# Nanobody substitutions at the interface with a DUF4242 protein

The target is a bacterial DUF4242 domain-containing protein.

Target sequence: MPKYLIEREIPGAGKLTAEELRGISQQSCSVLNRLGPGIQWIQSYVTGDKVYCVYIAPNEALIRQHAEEGGFPANRISEVTAVIDPATAG

Starting nanobody sequence: EVQLVESGGGLVQPGGSLRLSCAASGFNFFVSYLSWVRQAPGKGLEWVATIMPFGGITDYVDSVKGRFTISRDNAKKSLYLQMNSLRAEDTAVYYCAKTLYIRGRYYIEYRGQGTLVTVSS

The predicted pose of the binder on its target:
């Protein structure tokens, strides 16, 4: 099943409190429960004004549906074709 | 306990302005879709405007575009509706609502008791 990287422009994301991040996570999980097991949130990286999310889903359309129902920006959605790390070197 | 408390309604002349406020508590305001809906005397509920989580994106019924502005203050957990160039047909009870967006449709999850706006000479 394909893996996707989603870029979300959220001004001030790096200043979100733990409580705010918990609420965002609960909202995402609520949407995922409605959509069913075909879409899986792996993890997200919160930076100053942008959040990078990693998902597994059958297609981009389901990623956009999750974003719409959750109210999350989905400024760019990219299919992950490879994952590399130091072990890839040898 | 979810609470949505509207204020700022009143009597205003045609062409006038009002600013409605809504104080919210008991839910995660920051991630919520928030809407204003209204009910004119003897009529059903009409959707007026919605503001998405994280600010920025707003949507309005055609009849109020250019005259009404929805906004939110996440720090104060408050929703606002600035109403300009008011017309007699804007007379209604206005409700603040927490809404869900599911499969392209808005659903009211909770709403307040409303605030009356009367536009009359």
């Amino acid at each position: 099943m394909p893996k996707y990287l989603i870029e979300r422009e959220i001004p001030g994301a790096g200043k979100l409190t733990a409580e705010e991040l918990r609420g965002i996570s609960q909202q995402s999980c609520s949407v995922l429960n409605r959509l069913g097991p075909g879409i899986q949130w792996i993890q997200s990286y919160v930076t100053g004004d942008k959040v990078y999310c990693v998902y597994i889903a059958p297609n981009e359309a389901l990623i956009r549906q999750h974003a719409e129902e959750g109210g999350f920006p989905a400024n760019r959605i990219s299919e992950v074709t490879a994952v590399i790390d130091p072990a890839t070197a040898g | 306990e979810v609470q949505l408390v509207e204020s700022g309604g009143g009597l205003v002349q045609p062409g006038g302005s009002l600013r409605l406020s809504c104080a919210a508590s008991g839910f995660n305001f920051f991630v919520s879709y928030l809407s204003w809906v209204r009910q004119a005397p003897g009529k059903g509920l009409e959707w007026v405007a919605t503001i998405m989580p994280f600010g920025g994106i707003t949507d309005y019924v055609d009849s109020v575009k250019g005259r009404f502005t929805i906004s939110r203050d996440n720090a104060k957990k408050s929703l606002y509706l600035q109403m300009n160039s008011l017309r007699a047909e804007d007379t209604a009870v206005y409700y603040c609502a927490k809404t869900l967006y599911i499969r392209g449709r808005y659903y009211i999850e909770y709403r307040g008791q409303g605030t009356l706006v009367t536009v009359s000479s």

Every structure and binding outcome described here is a computational prediction, not a measurement.

## CDR1 and CDR3

The first variant carries Tyr33Phe in the binder's CDR1 (numbering is sequential along each chain), and it is predicted to bind better than the start. Tyr33 hydrogen-bonds to the backbone of target Glu68 and rests on Gly71. Phenylalanine gives up that bond but lies across target Glu69, Gly70 and Gly71. Glycines leave the backbone accessible to a flat ring, and this broader packing seems to be worth more than the hydroxyl. The variant becomes the running best.

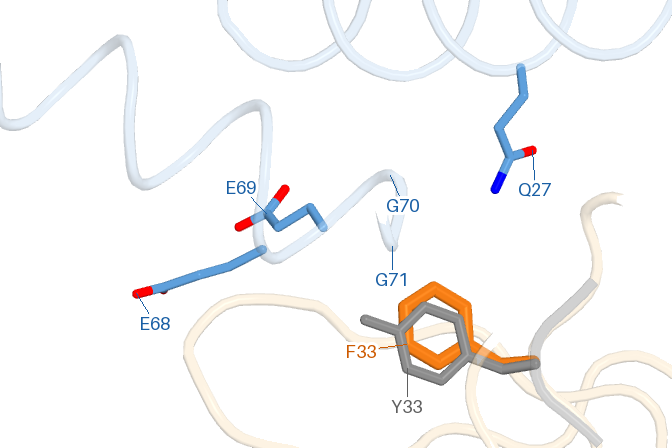
Tyr33Phe beside target Gln27 and Glu68 to Gly71, with the old side chain in gray, the new one in orange and target residues in blue. In every panel, a dashed line is a polar contact in that particular model; the text follows the consensus of the predictions, so the two can differ.

With Ile102Leu and Arg103Asn together in CDR3, the modelled interface deteriorates sharply. In the running best, Ile102 leans against target Arg34, and the backbone of binder Arg103 hydrogen-bonds to target Glu69. The variant cannot be placed reliably on the target, so there are no new contacts to interpret and neither substitution can be singled out.

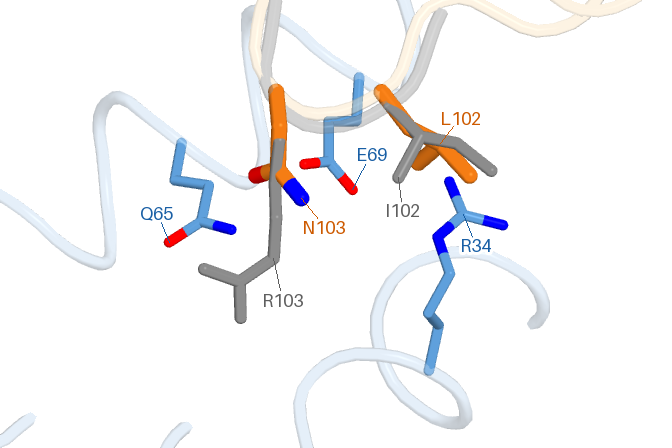
Ile102Leu and Arg103Asn laid onto the earlier design's pose, near target Arg34, Gln65 and Glu69.

Phe30Ile, in CDR1, is predicted to destabilize the complex. The phenylalanine ring covers a hydrophobic patch formed by target Leu16 and Ile24, whereas isoleucine only grazes Leu16 and Glu20. Binder Val31 gains contact with target Gly23, and binder Phe54 with target Ile10, without making up the loss. The patch probably needs the ring's reach as well as its hydrophobicity, and Phe30 stays.

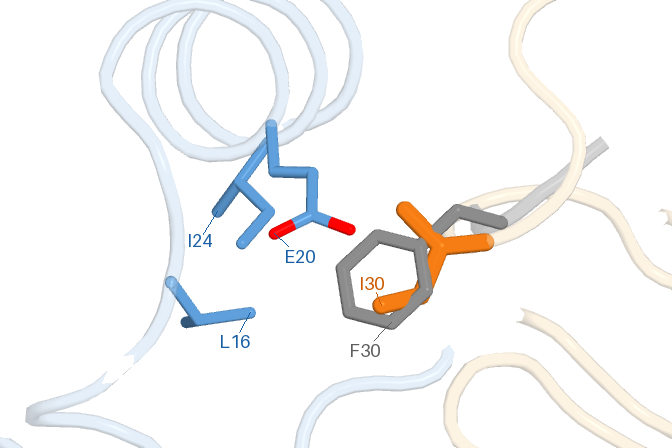
Phe30Ile with target Leu16, Glu20 and Ile24.

Tyr101His, in CDR3, leaves predicted binding about the same. Both rings sit against target Glu68, and histidine adds a hydrogen bond to that residue's backbone. An extra bond need not bring a net gain, since polar groups must give up water to form it. The running best keeps Tyr101.

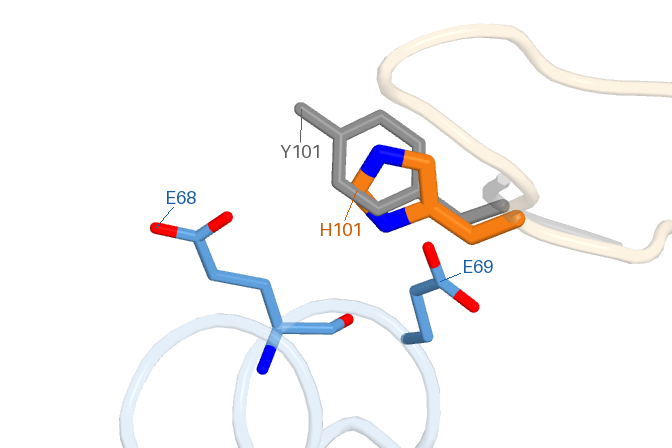
Tyr101His with target Glu68 and Glu69.

## The CDRs around target Ile24 and Gly71

The variant combining Phe30Asn in CDR1 with Pro53Leu in CDR2 is predicted to bind far worse. It removes both the ring that covers target Leu16 and Ile24 and the proline that meets target Gly71. A small amide is plausibly a poor match for a hydrophobic patch, and leucine lacks proline's rigidity. However, the variant's placement is too uncertain to show what either residue does.

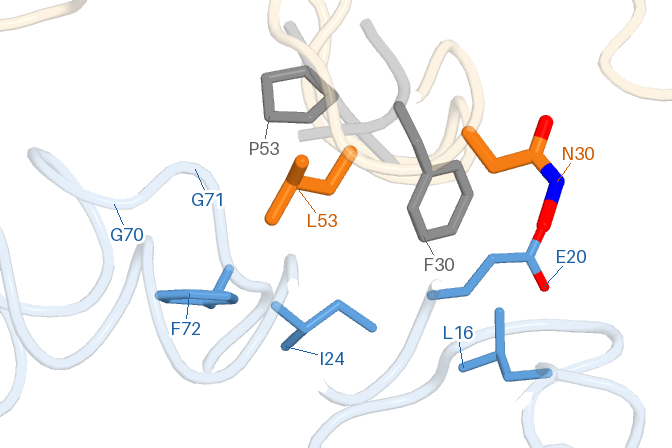
Phe30Asn and Pro53Leu with target Leu16, Glu20, Ile24 and Gly70 to Phe72.

Phe33Trp is predicted to bind worse than the running best. Tryptophan stays on target Gly70 and Gly71 but exchanges packing against Glu69 for a hydrogen bond to its backbone, while binder Val31 picks up target Gly23. As with tyrosine, a ring that can hydrogen-bond fares worse than plain phenylalanine, suggesting that fit matters more here than a polar link.

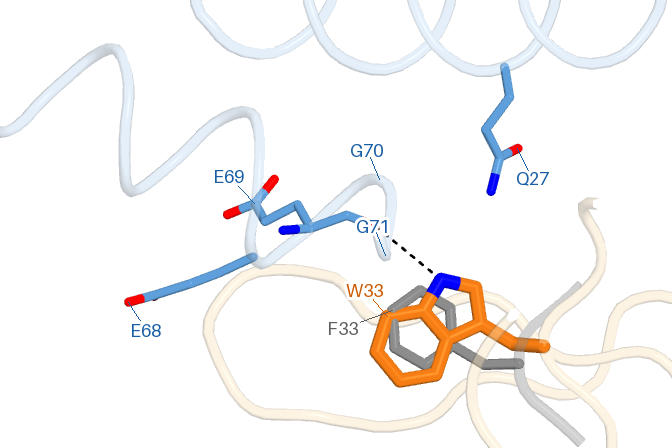
Phe33Trp with target Gln27 and Glu68 to Gly71.

When Val31Ile in CDR1 is paired with Ile102Val in CDR3, the modelled interface deteriorates. Binder residue 31 keeps its backbone hydrogen bond and packing with target Gln27, but now meets Gly23 in place of Ile24. Binder Val102 still reaches target Arg34, with a side chain one carbon smaller. Either the altered packing on the helix or thinner cover for Arg34 could be responsible, and neither substitution is kept.

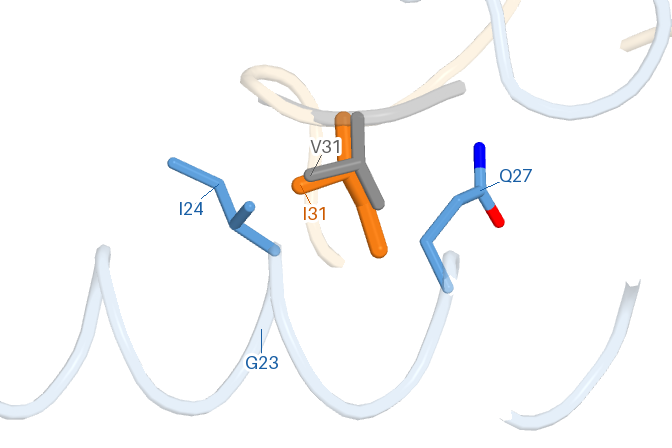
Val31Ile with target Gly23, Ile24 and Gln27.

Together, Phe33Glu and Tyr101Asp are predicted to destabilize the complex severely. The original rings lie along target Glu68 to Gly71, and no dependable binding geometry emerges for their replacements. Both substitutions would bring negative charge close to target Glu68 and Glu69, so repulsion is a reasonable explanation, alongside the loss of aromatic packing.

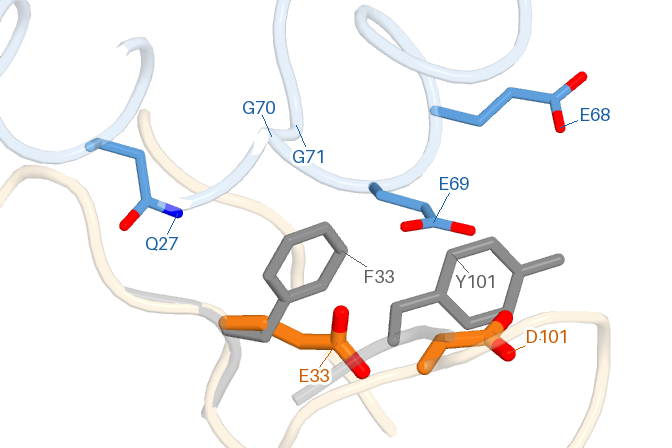
Phe33Glu and Tyr101Asp laid onto the earlier design's pose, near target Gln27 and Glu68 to Gly71.

A variant with Phe54Ala in CDR2 and Tyr101Ala in CDR3 is predicted to bind worse. Phe54 nestles among target Ile24, Phe72 and Pro73, while alanine there only brushes Gly71. Binder Ala101 trades firm contact with target Glu68 for faint ones with Arg34, Glu68 and Glu69. Although binder Val31 gains target Gly23, methyl groups probably leave too much of the rings' former space empty. How the cost divides between the two is unknown.

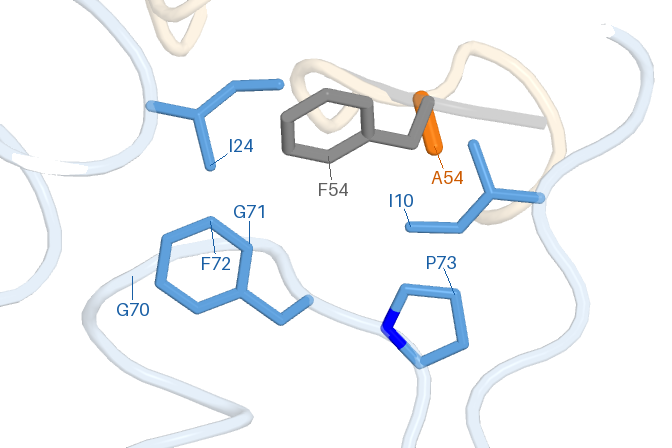
Phe54Ala with target Ile10, Ile24 and Gly70 to Pro73.

Val31Leu with Arg103Asn makes the modelled interface deteriorate greatly. Leu31 contacts target Gly23 and Ile24 and keeps its backbone hydrogen bond to Gln27, but no longer packs against that residue. Binder Asn103 retains the backbone bond to target Glu69 and adds a hydrogen bond to Gln65. The nanobody also shifts on the target, so the surviving bonds may belong to a poorer overall fit. The running best still differs from the start only by Tyr33Phe.

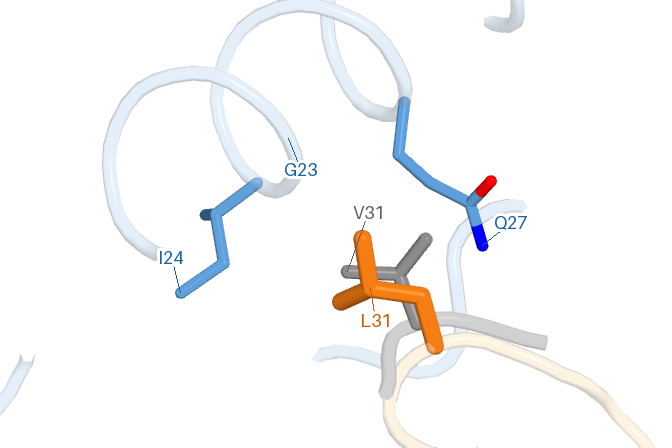
Val31Leu with target Gly23, Ile24 and Gln27.

## CDR2 along target Glu68 to Pro73

Met52Arg is predicted to stabilize the complex. Met52 touches target Gly71 in the starting design but has no consistent partner in the running best. Arginine just reaches target Glu68, and binder Phe54 gains contact with target Ile10. A positive charge near this acidic stretch is a plausible benefit, since electrostatic attraction does not require tight packing, though the contact is too light to settle the matter. This variant becomes the running best.

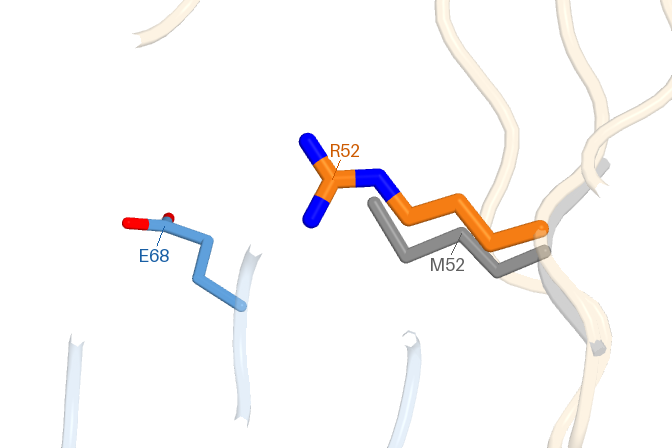
Met52Arg with target Glu68.

Pro53Leu, now on its own, is predicted to bind far worse. Proline sits against target Gly71, whereas leucine meets Phe72. The effects spread: binder Phe54 loses its own contact with target Phe72, and binder Val31 loses its backbone hydrogen bond to target Gln27. The compact, rigid proline probably holds CDR2 in a shape that lets its neighbours settle onto the target, and it is retained.

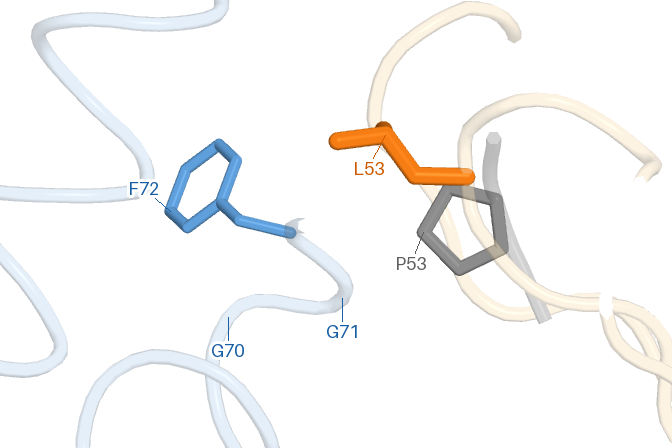
Pro53Leu with target Gly70, Gly71 and Phe72.

With Phe54Met, the modelled interface deteriorates. Methionine preserves contact with target Ile10, Ile24 and Phe72 but misses Pro73. Aromatic rings often stack well against proline, and a flexible chain pays more entropy to hold still, so this hydrophobic site appears to suit phenylalanine better. Phe54 stays.

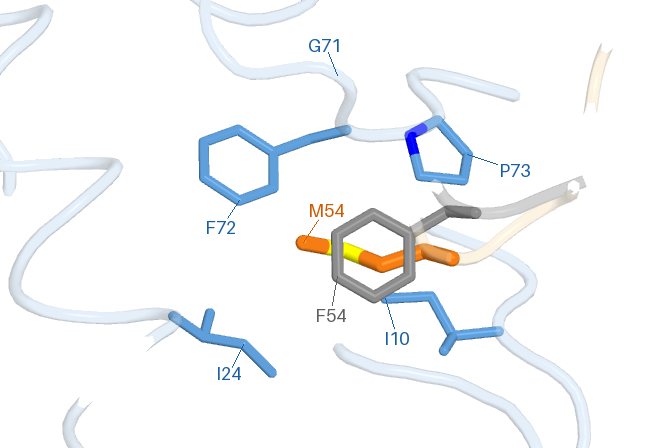
Phe54Met with target Ile10, Ile24 and Gly71 to Pro73.

## CDR1 and CDR3 around target Glu69

Ile102Lys is predicted to destabilize the complex greatly. Isoleucine's packing against target Arg34 disappears, and lysine makes only glancing contact with Glu69. Binder Arg103 also loses its backbone hydrogen bond to target Glu69, although binder Phe54 gains target Gly71. A nonpolar side chain can lie along an arginine, whereas lysine may be repelled by it and pull the neighbouring backbone out of place.

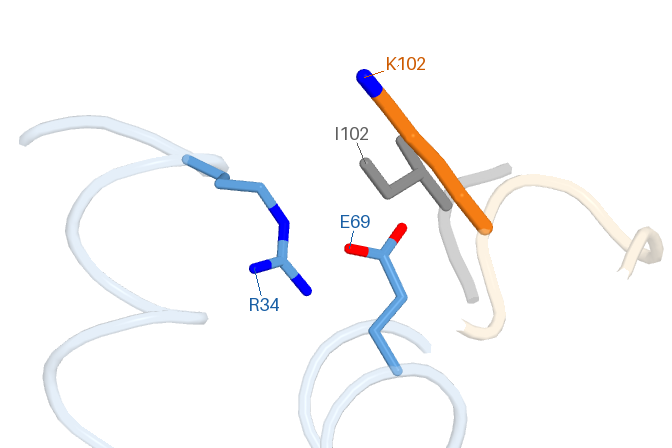
Ile102Lys with target Arg34 and Glu69.

The Phe33Leu variant is predicted to bind worse. Where phenylalanine lies firmly across target Glu69, Gly70 and Gly71, leucine merely skims those residues, along with Gln27 and Glu68. Hydrophobicity alone is apparently insufficient, perhaps because a branched side chain cannot present a flat face to this backbone. The running best is unchanged.

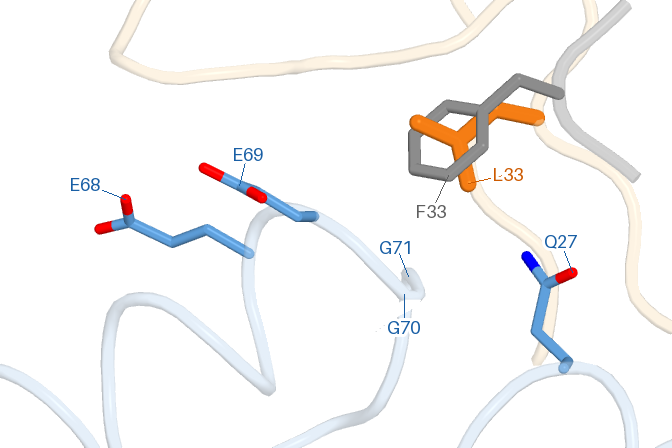
Phe33Leu with target Gln27 and Glu68 to Gly71.

With Asn28Thr in CDR1 and Tyr101Leu in CDR3, the modelled interface improves. Binder residue 28 exchanges a hydrogen bond to target Gln26 for packing against Gly23. Binder Leu101 keeps tyrosine's contact with target Glu68 and extends it to Glu69, and binder Arg52 now forms a salt bridge with target Glu68. The new packing and the charge pair may both contribute, but neither substitution is tested alone. Both are carried into the running best.

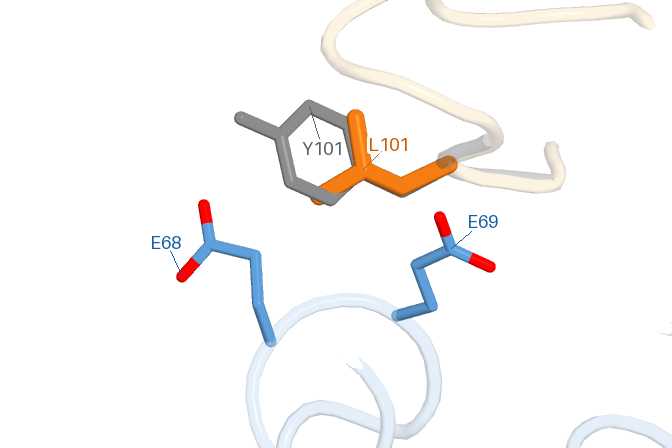
Tyr101Leu with target Glu68 and Glu69.

Combining Phe33Lys with Leu101Asn gives a variant predicted to bind far worse. Lysine hydrogen-bonds to the backbone of target Glu68 but loses the ring's packing across Glu69 to Gly71. Binder Asn101 has only marginal contact with target Arg34, Glu68 and Glu69, in place of leucine's packing on the glutamates. The pair suggests that even beside acidic residues, positive charge and polarity cannot stand in for a close fit.

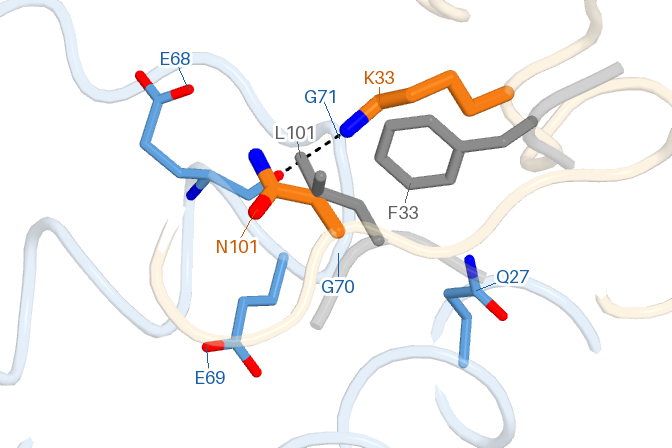
Phe33Lys and Leu101Asn with target Gln27 and Glu68 to Gly71.

Phe33Trp, this time in a binder carrying Thr28, Arg52 and Leu101, is again predicted to destabilize the complex. Tryptophan hydrogen-bonds to the backbone of target Glu69 and rests on Glu69 and Gly71, but leaves Gly70. The salt bridge from binder Arg52 to target Glu68 is lost, as is contact between binder Phe54 and target Pro73. The larger ring seems to disturb nearby CDR2, and Phe33 remains.

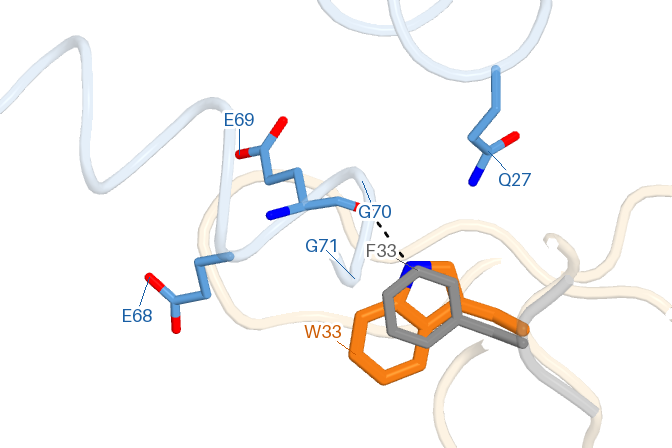
Phe33Trp with target Gln27 and Glu68 to Gly71.

## The whole interface

The best design overall carries Asn28Thr, Tyr33Phe, Met52Arg and Tyr101Leu. It is predicted to bind far better than the start, and its interface is modelled with confidence.

Final nanobody sequence: EVQLVESGGGLVQPGGSLRLSCAASGFTFFVSFLSWVRQAPGKGLEWVATIRPFGGITDYVDSVKGRFTISRDNAKKSLYLQMNSLRAEDTAVYYCAKTLLIRGRYYIEYRGQGTLVTVSS

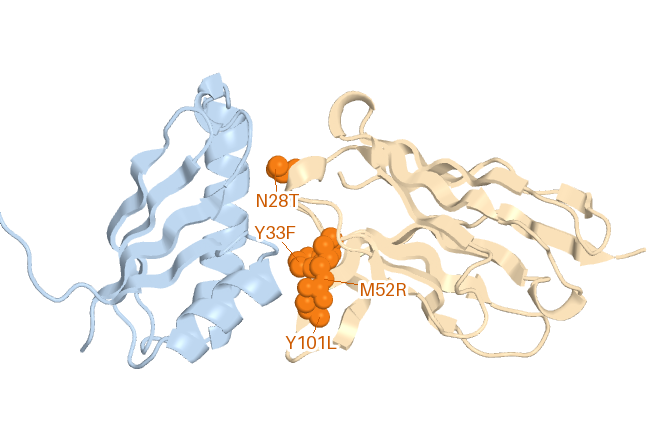
The final complex, with the target in pale blue, the binder in pale orange and side chains that differ from the start as orange spheres.

The predictions favor an interface built on three binder phenylalanines. Phe30 covers target Leu16, Glu20 and Ile24; Phe33 lies over target Glu69 to Gly71; and Phe54 sits among target Ile10, Ile24, Phe72 and Pro73. They also favor proline at binder position 53, against target Gly71, and nonpolar isoleucine at binder position 102, against target Arg34. Binder Val31 and Arg103 supply backbone hydrogen bonds to target Gln27 and Glu69, respectively, and look worth keeping, although their side chains are changed only in paired substitutions.

Near the target's acidic Glu68, the predictions favor arginine at binder position 52 and a side chain large enough to pack at 101. Tyrosine and histidine fare alike there, and leucine does better in combination with Thr28.

In the binder, the changes to avoid are replacing the phenylalanines with nonaromatic side chains, enlarging residue 33 or adding polarity to it, exchanging Pro53 for leucine, and placing like charges opposite target Arg34 or, more tentatively, Glu68 and Glu69. On this surface, the predictions generally favor close, well-shaped packing over an added hydrogen bond.